Mutating a minibinder against a Pseudonocardia DUF2505 protein

The target is a DUF2505 domain-containing protein from Pseudonocardia.

Target sequence: MPRTIDYRATSAHPSSTVYAAMIDRDLLEEQLRHIGGPGAGVTAYETTPDGVRYTLRHGIPGEHLPSIVSSFVPGGDLQIDRTEQWRAGDSGVYDGTGSVQVIGTPATARSVMRIADVDGGSEVRIRAEVTVKVPLVGGTIEQAVAGQIEQLLAAETEFTLSRIS

Starting binder sequence: GIKVEVKYKGKNVTITIYDKDGGKETYKFRLPVKNPDDAKIMVDALKSLASKVIAEEKKAGIDDSEAAKLLKRYLYLFFLFNYAFRPRYQ

The predicted pose of the binder on its target:
Amino acid sequence: MPRTIDYRATSAHPSSTVYAAMIDRDLLEEQLRHIGGPGAGVTAYETTPDGVRYTLRHGIPGEHLPSIVSSFVPGGDLQIDRTEQWRAGDSGVYDGTGSVQVIGTPATARSVMRIADVDGGSEVRIRAEVTVKVPLVGGTIEQAVAGQIEQLLAAETEFTLSRIS
Amino acid sequence: GIKVEVKYKGKNVTITIYDKDGGKETYKFRLPVKNPDDAKIMVDALKSLASKVIAEEKKAGIDDSEAAKLLKRYLYLFFLFNYAFRPRYQ
């Protein structure tokens, strides 16, 4: 069964300003330097007719990986790619999706995102789901991972919002 | 059947797997958590994971070698995913 995370943050800035910051390549690179680990960066970025699509890479130093994991990672560092796509809609609504497939494993994470105007500013909403299709223990792993995902979403969003002003 | 001991101090965890003949394997980890209070939550998840493998060994009649291999595979996935999805603070 997938584990769901619901995350929400507000800003005094209009949705268009928050959206522009969320998709800004330079700001994404800066965010990744802060929370993405070694070798982190934007590895792909393209404009689409009504939005953008990009790939974010996070790095995990091998010295921070337990030996049971690091023995399977050639070169020592683990890299994780997340692809996000955004579409600018009508009247200040911006919809996004995100996905991660951990290659060679039965784990996926998916997200849907919305930025919209609210009274006094704007709101970012993110719903994420993590699925680990492993017998006996998938739910146990999903529950532990969901906490990490919530912390990651909070760190990323708070970073971006803090840089607008 | 196998027995599993999970000990932790701060963020450092030691997991020892014992078989019926006194053989043992020991694995040391640093938990991917921000503070020690969160470490207990993750340690409880690890104990739950181990208990489920022990119960399956008993139910399915698999030998200690197979149960230990299964537990090691699950520990690998547990840590891989918990490291993969966390923020990497400066």
């Amino acid at each position: 069964m997938p584990r769901t995370i619901d995350y929400r943050a507000t800003s005094a800035h209009p949705s268009s300003t928050v959206y522009a910051a969320m998709i800004d390549r330079d700001l994404l690179e800066e965010q990744l330097r802060h929370i993405g680990g070694p070798g982190a960066g934007v590895t792909a970025y393209e404009t689409t007719p009504d939005g953008v699509r990009y790939t974010l890479r996070h790095g995990i130093p091998g010295e921070h990986l337990p030996s049971i994991v690091s023995s399977f990672v050639p070169g020592g560092d683990l890299q994780i790619d997340r692809t996000e796509q955004w579409r600018a809609g009508d009247s200040g609504v911006y919809d996004g999706t995100g996905s991660v497939q951990v290659i060679g494993t039965p784990a996926t994470a998916r997200s849907v995102m919305r930025i919209a105007d609210v009274d006094g500013g704007s709101e970012v909403r993110i719903r994420a789901e993590v699925t680990v299709k492993v017998p006996l223990v998938g739910g146990t792993i999903e529950q532990a991972v969901a906490g990490q995902i919530e912390q990651l979403l909070a760190a990323e969003t708070e970073f971006t919002l803090s840089r607008i002003s | 059947g196998i027995k599993v001991e999970v000990k932790y101090k701060g963020k450092n965890v030691t997991i020892t797997i014992y078989d019926k003949d006194g053989g043992k394997e020991t694995y040391k980890f640093r938990l991917p958590v921000k503070n020690p209070d969160d470490a207990k939550i993750m340690v409880d998840a690890l104990k739950s994971l181990a208990s489920k493998v022990i119960a399956e060994e008993k139910k399915a009649g698999i030998d200690d070698s197979e149960a230990a291999k299964l537990l090691k595979r699950y520990l690998y996935l547990f840590f891989l995913f918990n490291y993969a999805f966390r923020p990497r603070y400066q």

Every structure and binding outcome here comes from a prediction, not a measurement.

The first step applies Pro32Tyr + Phe81Asn + Arg86Asn + Arg88Asn to the starting binder and is predicted to weaken binding severely. Phe81, on the binder's second helix, had filled a largely nonpolar pocket formed by target Val102, Thr105, Ala107, Val132 and Ile141. In the binder's loops, Pro32 and Arg86 had met target Gln148, and Arg88 had made a backbone hydrogen bond with target Ile35. The mutant cannot be placed reliably. Polar asparagine in that pocket is a plausible cause, though any of the mutations could contribute. The starting design remains the current lead.

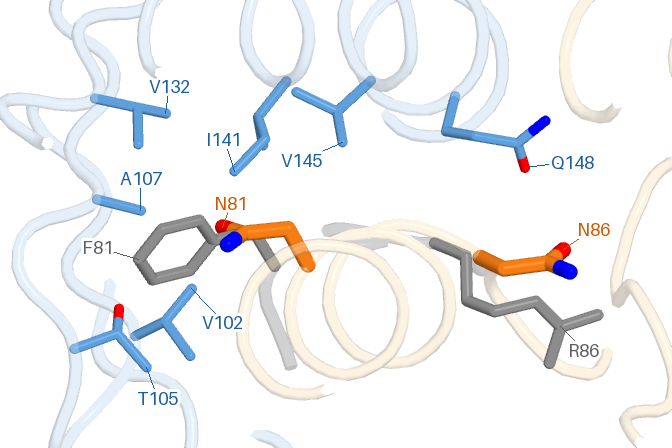
Phe81Asn and Arg86Asn near target Val102, Val132 and Gln148, with old side chains in gray, new ones in orange and target residues in blue. The close-ups each come from a single predicted structure, whose polar contacts are dashed; a bond that most other predictions lack is treated as absent in the text.

Lys28Gly is predicted to be harmless, with no real gain, and is not kept. Neither residue at this site on the binder's third strand makes lasting contact with the target, which probably explains the indifference.

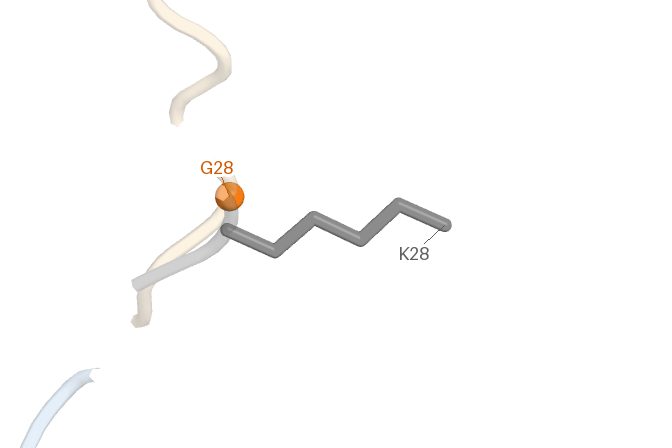
Lys28Gly, with no target residue near enough to draw.

Lys28Asn + Ala45Arg + Leu75Trp + Pro87Ala scores far below the current lead and is dropped. Binder Leu75 had rested on target Ile68, and binder Pro87 on target Gln151 and Leu152, while Ala45 on the binder's first helix had grazed target Thr140. No dependable bound arrangement emerges, so crowding by the larger side chains and loss of the proline's packing are only guesses.

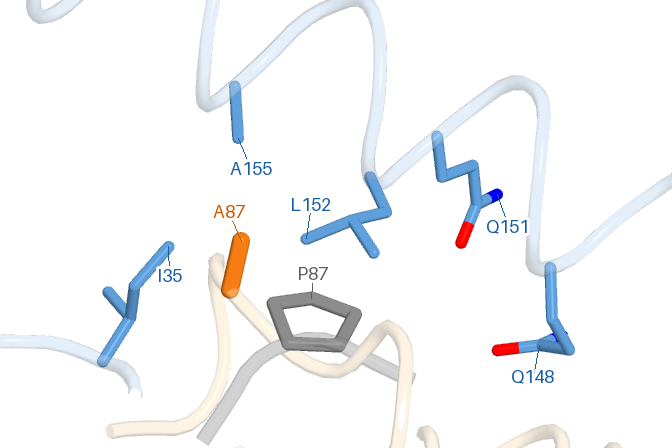
Pro87Ala near target Gln151 and Leu152.

The next step, Tyr74Ala + Asn82Ser, is predicted to impair binding greatly. On the binder's second helix, Tyr74 had lain against target loop residues Val134, Leu136 and Val137 and hydrogen bonded to the backbone of Pro135. Binder Asn82 had met target Ala144, Val145 and Gln148. The short replacements hardly reach the target, and binder Phe85 also loses target Val102 and Val145. Lost packing is the likely cost, and neither mutation is kept.

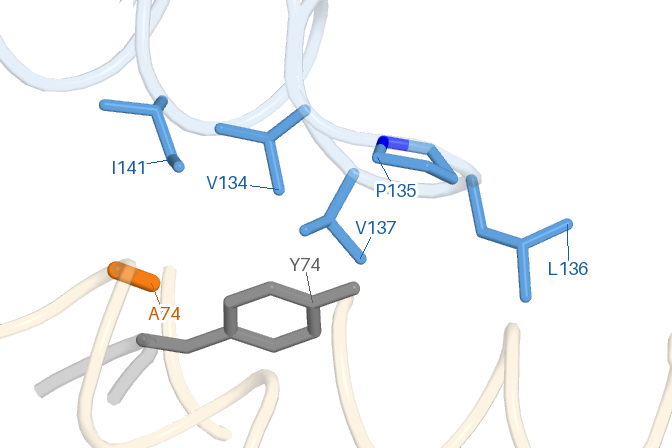
Tyr74Ala beside target Val134, Pro135, Leu136 and Val137.

Leu80Tyr is predicted to be harmful and is discarded. This second-helix position keeps its contacts with target Val69 and Leu78 and adds Val102 and Thr105, so the contacts alone do not explain the decline. A rigid ring with a polar tip may fit this mostly nonpolar spot poorly.

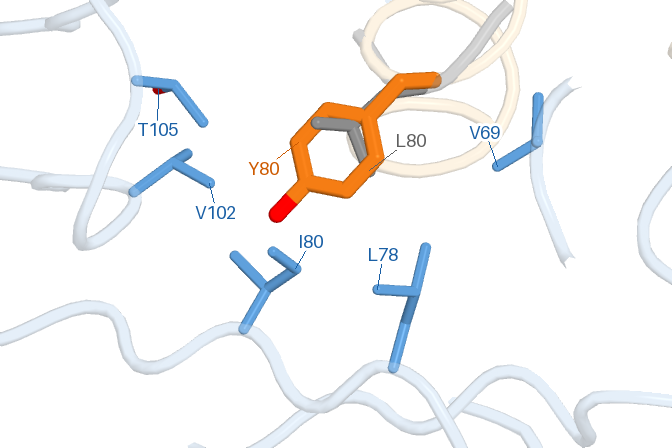
Leu80Tyr among target Val69, Leu78, Val102 and Thr105.

With Phe78Trp, on the same helix, the design scores far below the current lead, so phenylalanine stays. It sits against target Ile141 and Ala144, whereas tryptophan holds only Ala144. Contacts also shift elsewhere: some form, but binder Phe29 loses target Ile68 and binder Pro32 loses its backbone hydrogen bond to target Gln148. The larger ring seems to disturb how the binder sits.

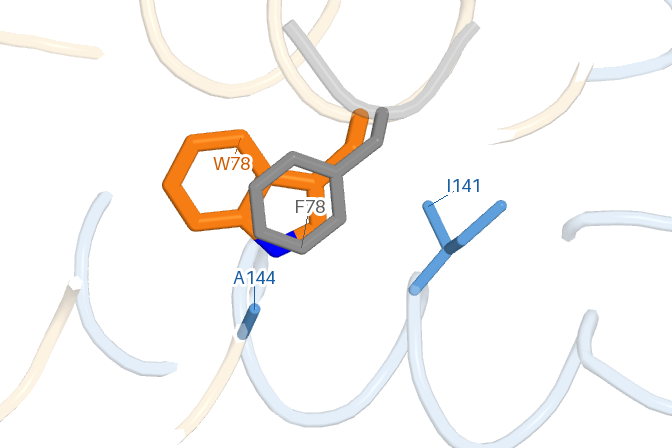
Phe78Trp beside target Ile141 and Ala144.

Tyr76Ala is predicted to strengthen binding and becomes the current lead. The tyrosine, also on the second helix, had covered target Ile68, Val69 and Phe72, while alanine touches only Ile68. Binder Leu77 and Leu80 now reach target Phe72, suggesting that removing the ring lets its neighbors settle against this target helix.

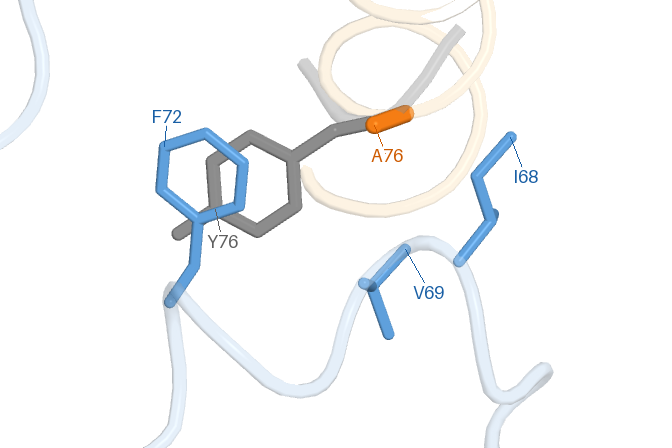
Tyr76Ala facing target Ile68, Val69 and Phe72.

Built on that design, Asp38Val + Lys72Ile + Asn82Gln + Phe85Tyr is predicted to be very harmful and is rejected. Binder Phe85 had occupied a hydrophobic pocket of target Val100, Val102, Ala109, Val145 and Ile149. Tyrosine loses Ala109 and may pay for burying its hydroxyl. Binder Gln82 trades packing against target Ala144 and Gln148 for a backbone hydrogen bond to Gln148, and binder Phe78 loses target Ile141. Binder Val38 sits more firmly against target Gln151, while position 72 still only brushes target Ile68. The blame cannot be assigned to one mutation.

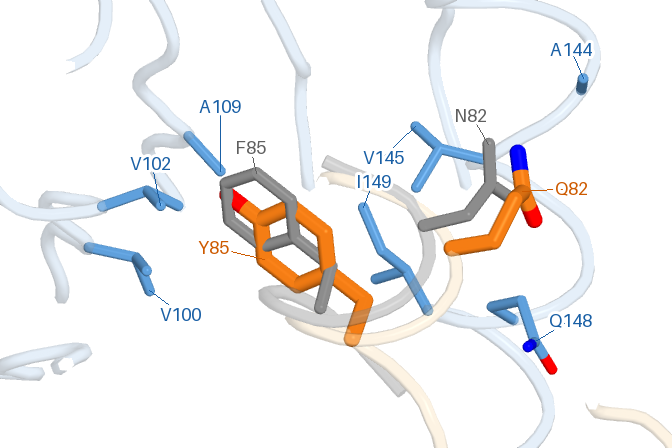
Phe85Tyr and Asn82Gln near target Val100, Ala109, Ala144 and Gln148.

Ile41Asp scores about level with the current lead and is not carried forward. This first-helix position has no persistent target contact before or after, so the new charge presumably stays clear of the interface.

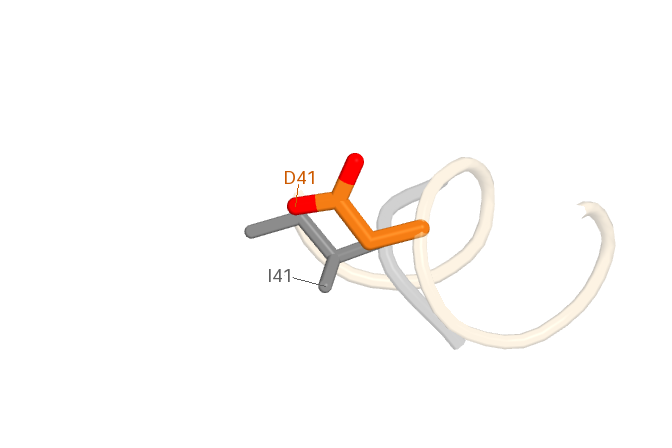
Ile41Asp, with no target residue within drawing range.

Leu77Tyr + Arg88His is predicted to improve binding, and both mutations join the current lead. Binder Leu77 had touched target Phe72 and Val134. Tyrosine keeps Val134 and extends to target Thr105 and Pro106, a loop surface that could suit an aromatic ring. Binder His88 retains the backbone hydrogen bond with target Ile35 and the contact with Ile60, but gives up target Gly36, Gly37 and a hydrogen bond to His64. The tyrosine's reach is an appealing explanation, but neither mutation is tested alone.

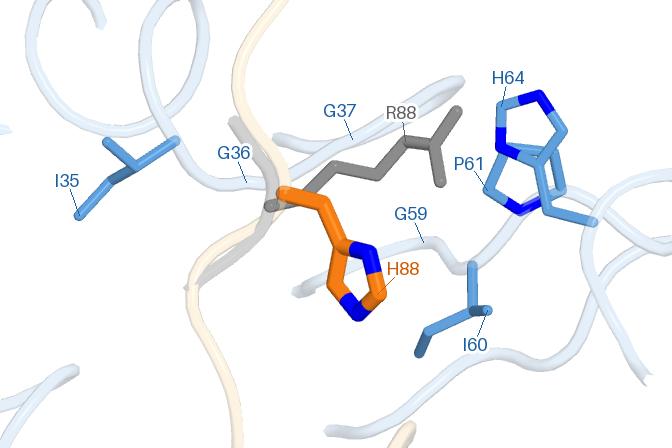
Arg88His near target Ile35, Gly36, Gly37, Ile60 and His64.

Phe81Leu is predicted to be harmless but no better, so the current lead stands. Leucine touches the same target residues, Val102, Thr105, Ala107 and Val132, suggesting that this pocket needs nonpolar bulk more than an aromatic ring.

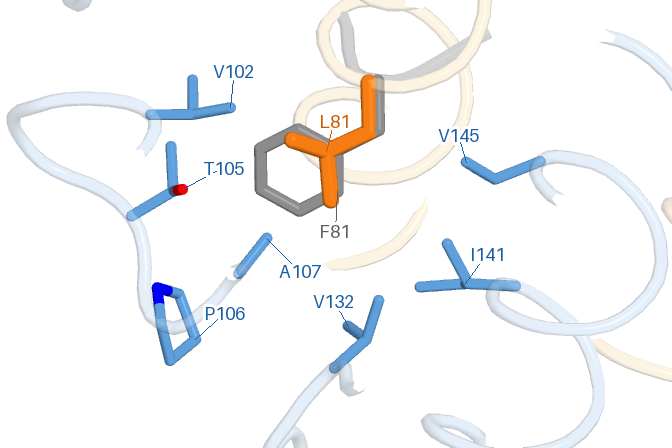
Phe81Leu among target Val102, Thr105, Ala107 and Val132.

The combination Met42Leu + Lys47Arg + Phe81Leu + Arg86Ala scores above the current lead and replaces it. On the binder's first helix, Leu42 rests on target Ala144, where methionine had only skimmed target Gln148, and position 47 remains off the interface. Binder Leu81 now also reaches target Ile141, while binder Ala86 surrenders arginine's hydrogen bond to target Gln148. Since Phe81Leu alone changes little, the gain probably depends on its companions, perhaps through better nonpolar packing along that target helix.

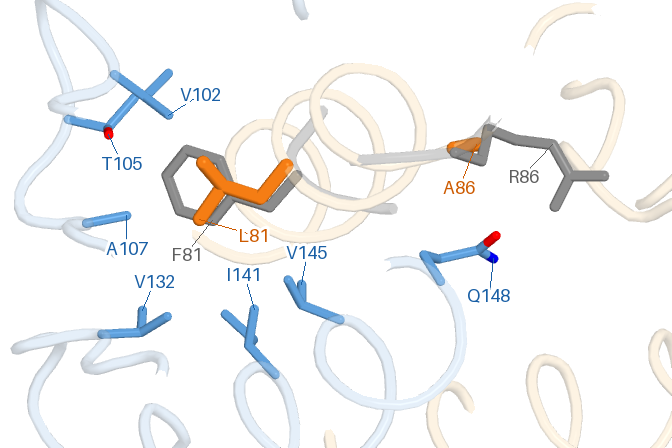
Phe81Leu and Arg86Ala near target Val102, Ile141 and Gln148.

Ala76Glu + Tyr83Trp is predicted to leave binding about unchanged and is not adopted. Binder Glu76 keeps target Ile68 but loses Phe72, which alanine touches in the current lead. Binder Trp83 adds target His64 to Ile60 and Leu65, while the hydrogen bonds from binder Asp38 and Asn82 to target Gln151 and Gln148 disappear. Both mutations may be tolerated, or their effects may cancel.

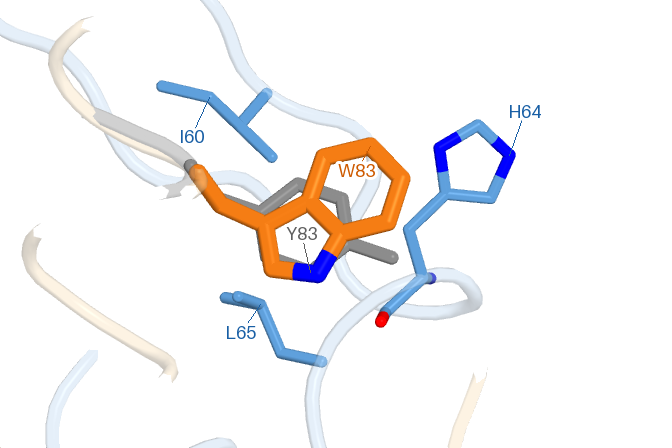
Tyr83Trp beside target Ile60, His64 and Leu65.

Leu80Val scores roughly even with the current lead, and leucine stays. Valine keeps target Phe72 and exchanges Leu78 for Val69. Taken with Leu80Tyr, this suggests that modest aliphatic side chains suit the site.

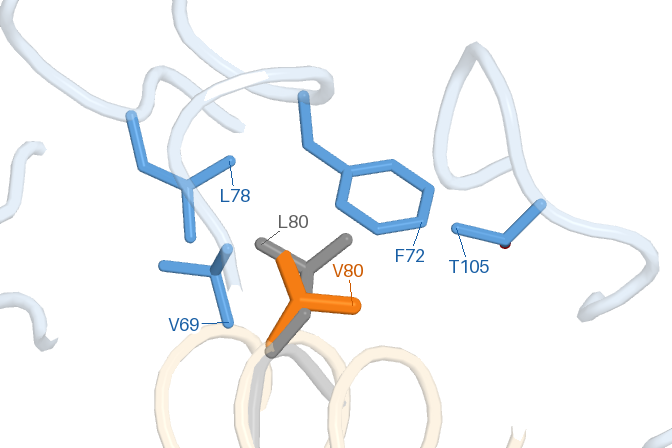
Leu80Val among target Val69, Phe72 and Leu78.

Leu42Tyr + Tyr74Ser + Leu80Met + Tyr83Leu is predicted to weaken binding and is set aside. Binder Ser74 loses the tyrosine's hold on the target loop around Pro135, and binder Leu83 only grazes target Ile60 and Leu65. Binder Tyr42 adds target Gln148, and binder Met80 swaps target Phe72 for Val69 and Val73. These gains apparently fail to offset the lost aromatic packing, though the effects cannot be separated.

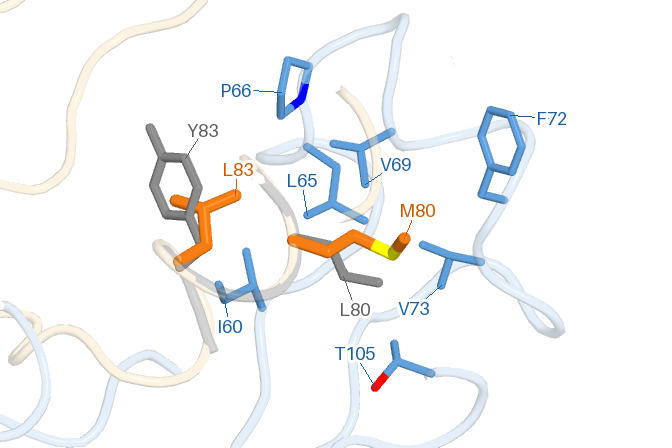
Leu80Met and Tyr83Leu near target Ile60, Leu65, Val69, Phe72 and Val73.

The best design overall carries Met42Leu + Lys47Arg + Tyr76Ala + Leu77Tyr + Phe81Leu + Arg86Ala + Arg88His. It scores far above the starting binder, and its interface is predicted with confidence.

Final binder sequence: GIKVEVKYKGKNVTITIYDKDGGKETYKFRLPVKNPDDAKILVDALRSLASKVIAEEKKAGIDDSEAAKLLKRYLAYFFLLNYAFAPHYQ

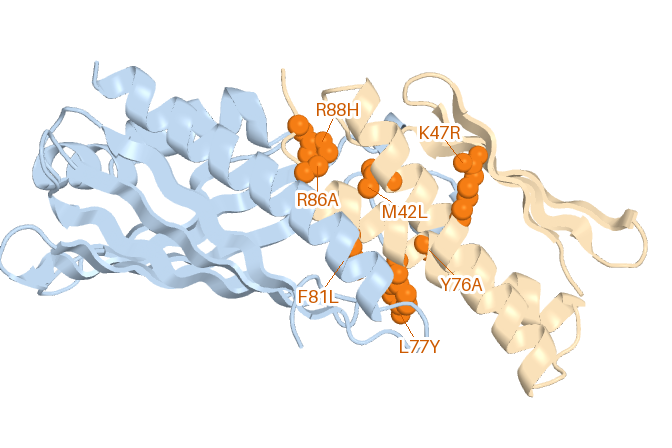
The final complex, with the target in pale blue, the binder in pale orange and side chains that differ from the start as orange spheres.

The predictions favor a binder whose second helix lays well-fitted nonpolar side chains into the target. Binder Phe78 sits on target Ile141 and Ala144, leucine or phenylalanine at 81 fills the pocket by target Val132, and Phe85 fills the one by target Val100 and Ile149. Around these, the favored binder residues are tyrosines at 74 and 77 against the target loops, an aromatic ring at 83, alanine over tyrosine at 76, leucine or valine at 80, and leucine at 42. Polar contacts complete the modelled interface: binder Asn82 and Asp38 hydrogen bond to target Gln148 and Gln151, and the backbone of binder His88 and Gln90 pairs with target Ile35 and His34.

The clearest things to avoid are tryptophan at binder position 78 and tyrosine at 80, each predicted to be harmful alone. Shrinking Tyr74, replacing Asn82 and adding polarity at 81 or 85 also look unfavorable, though that evidence comes only from combined mutations.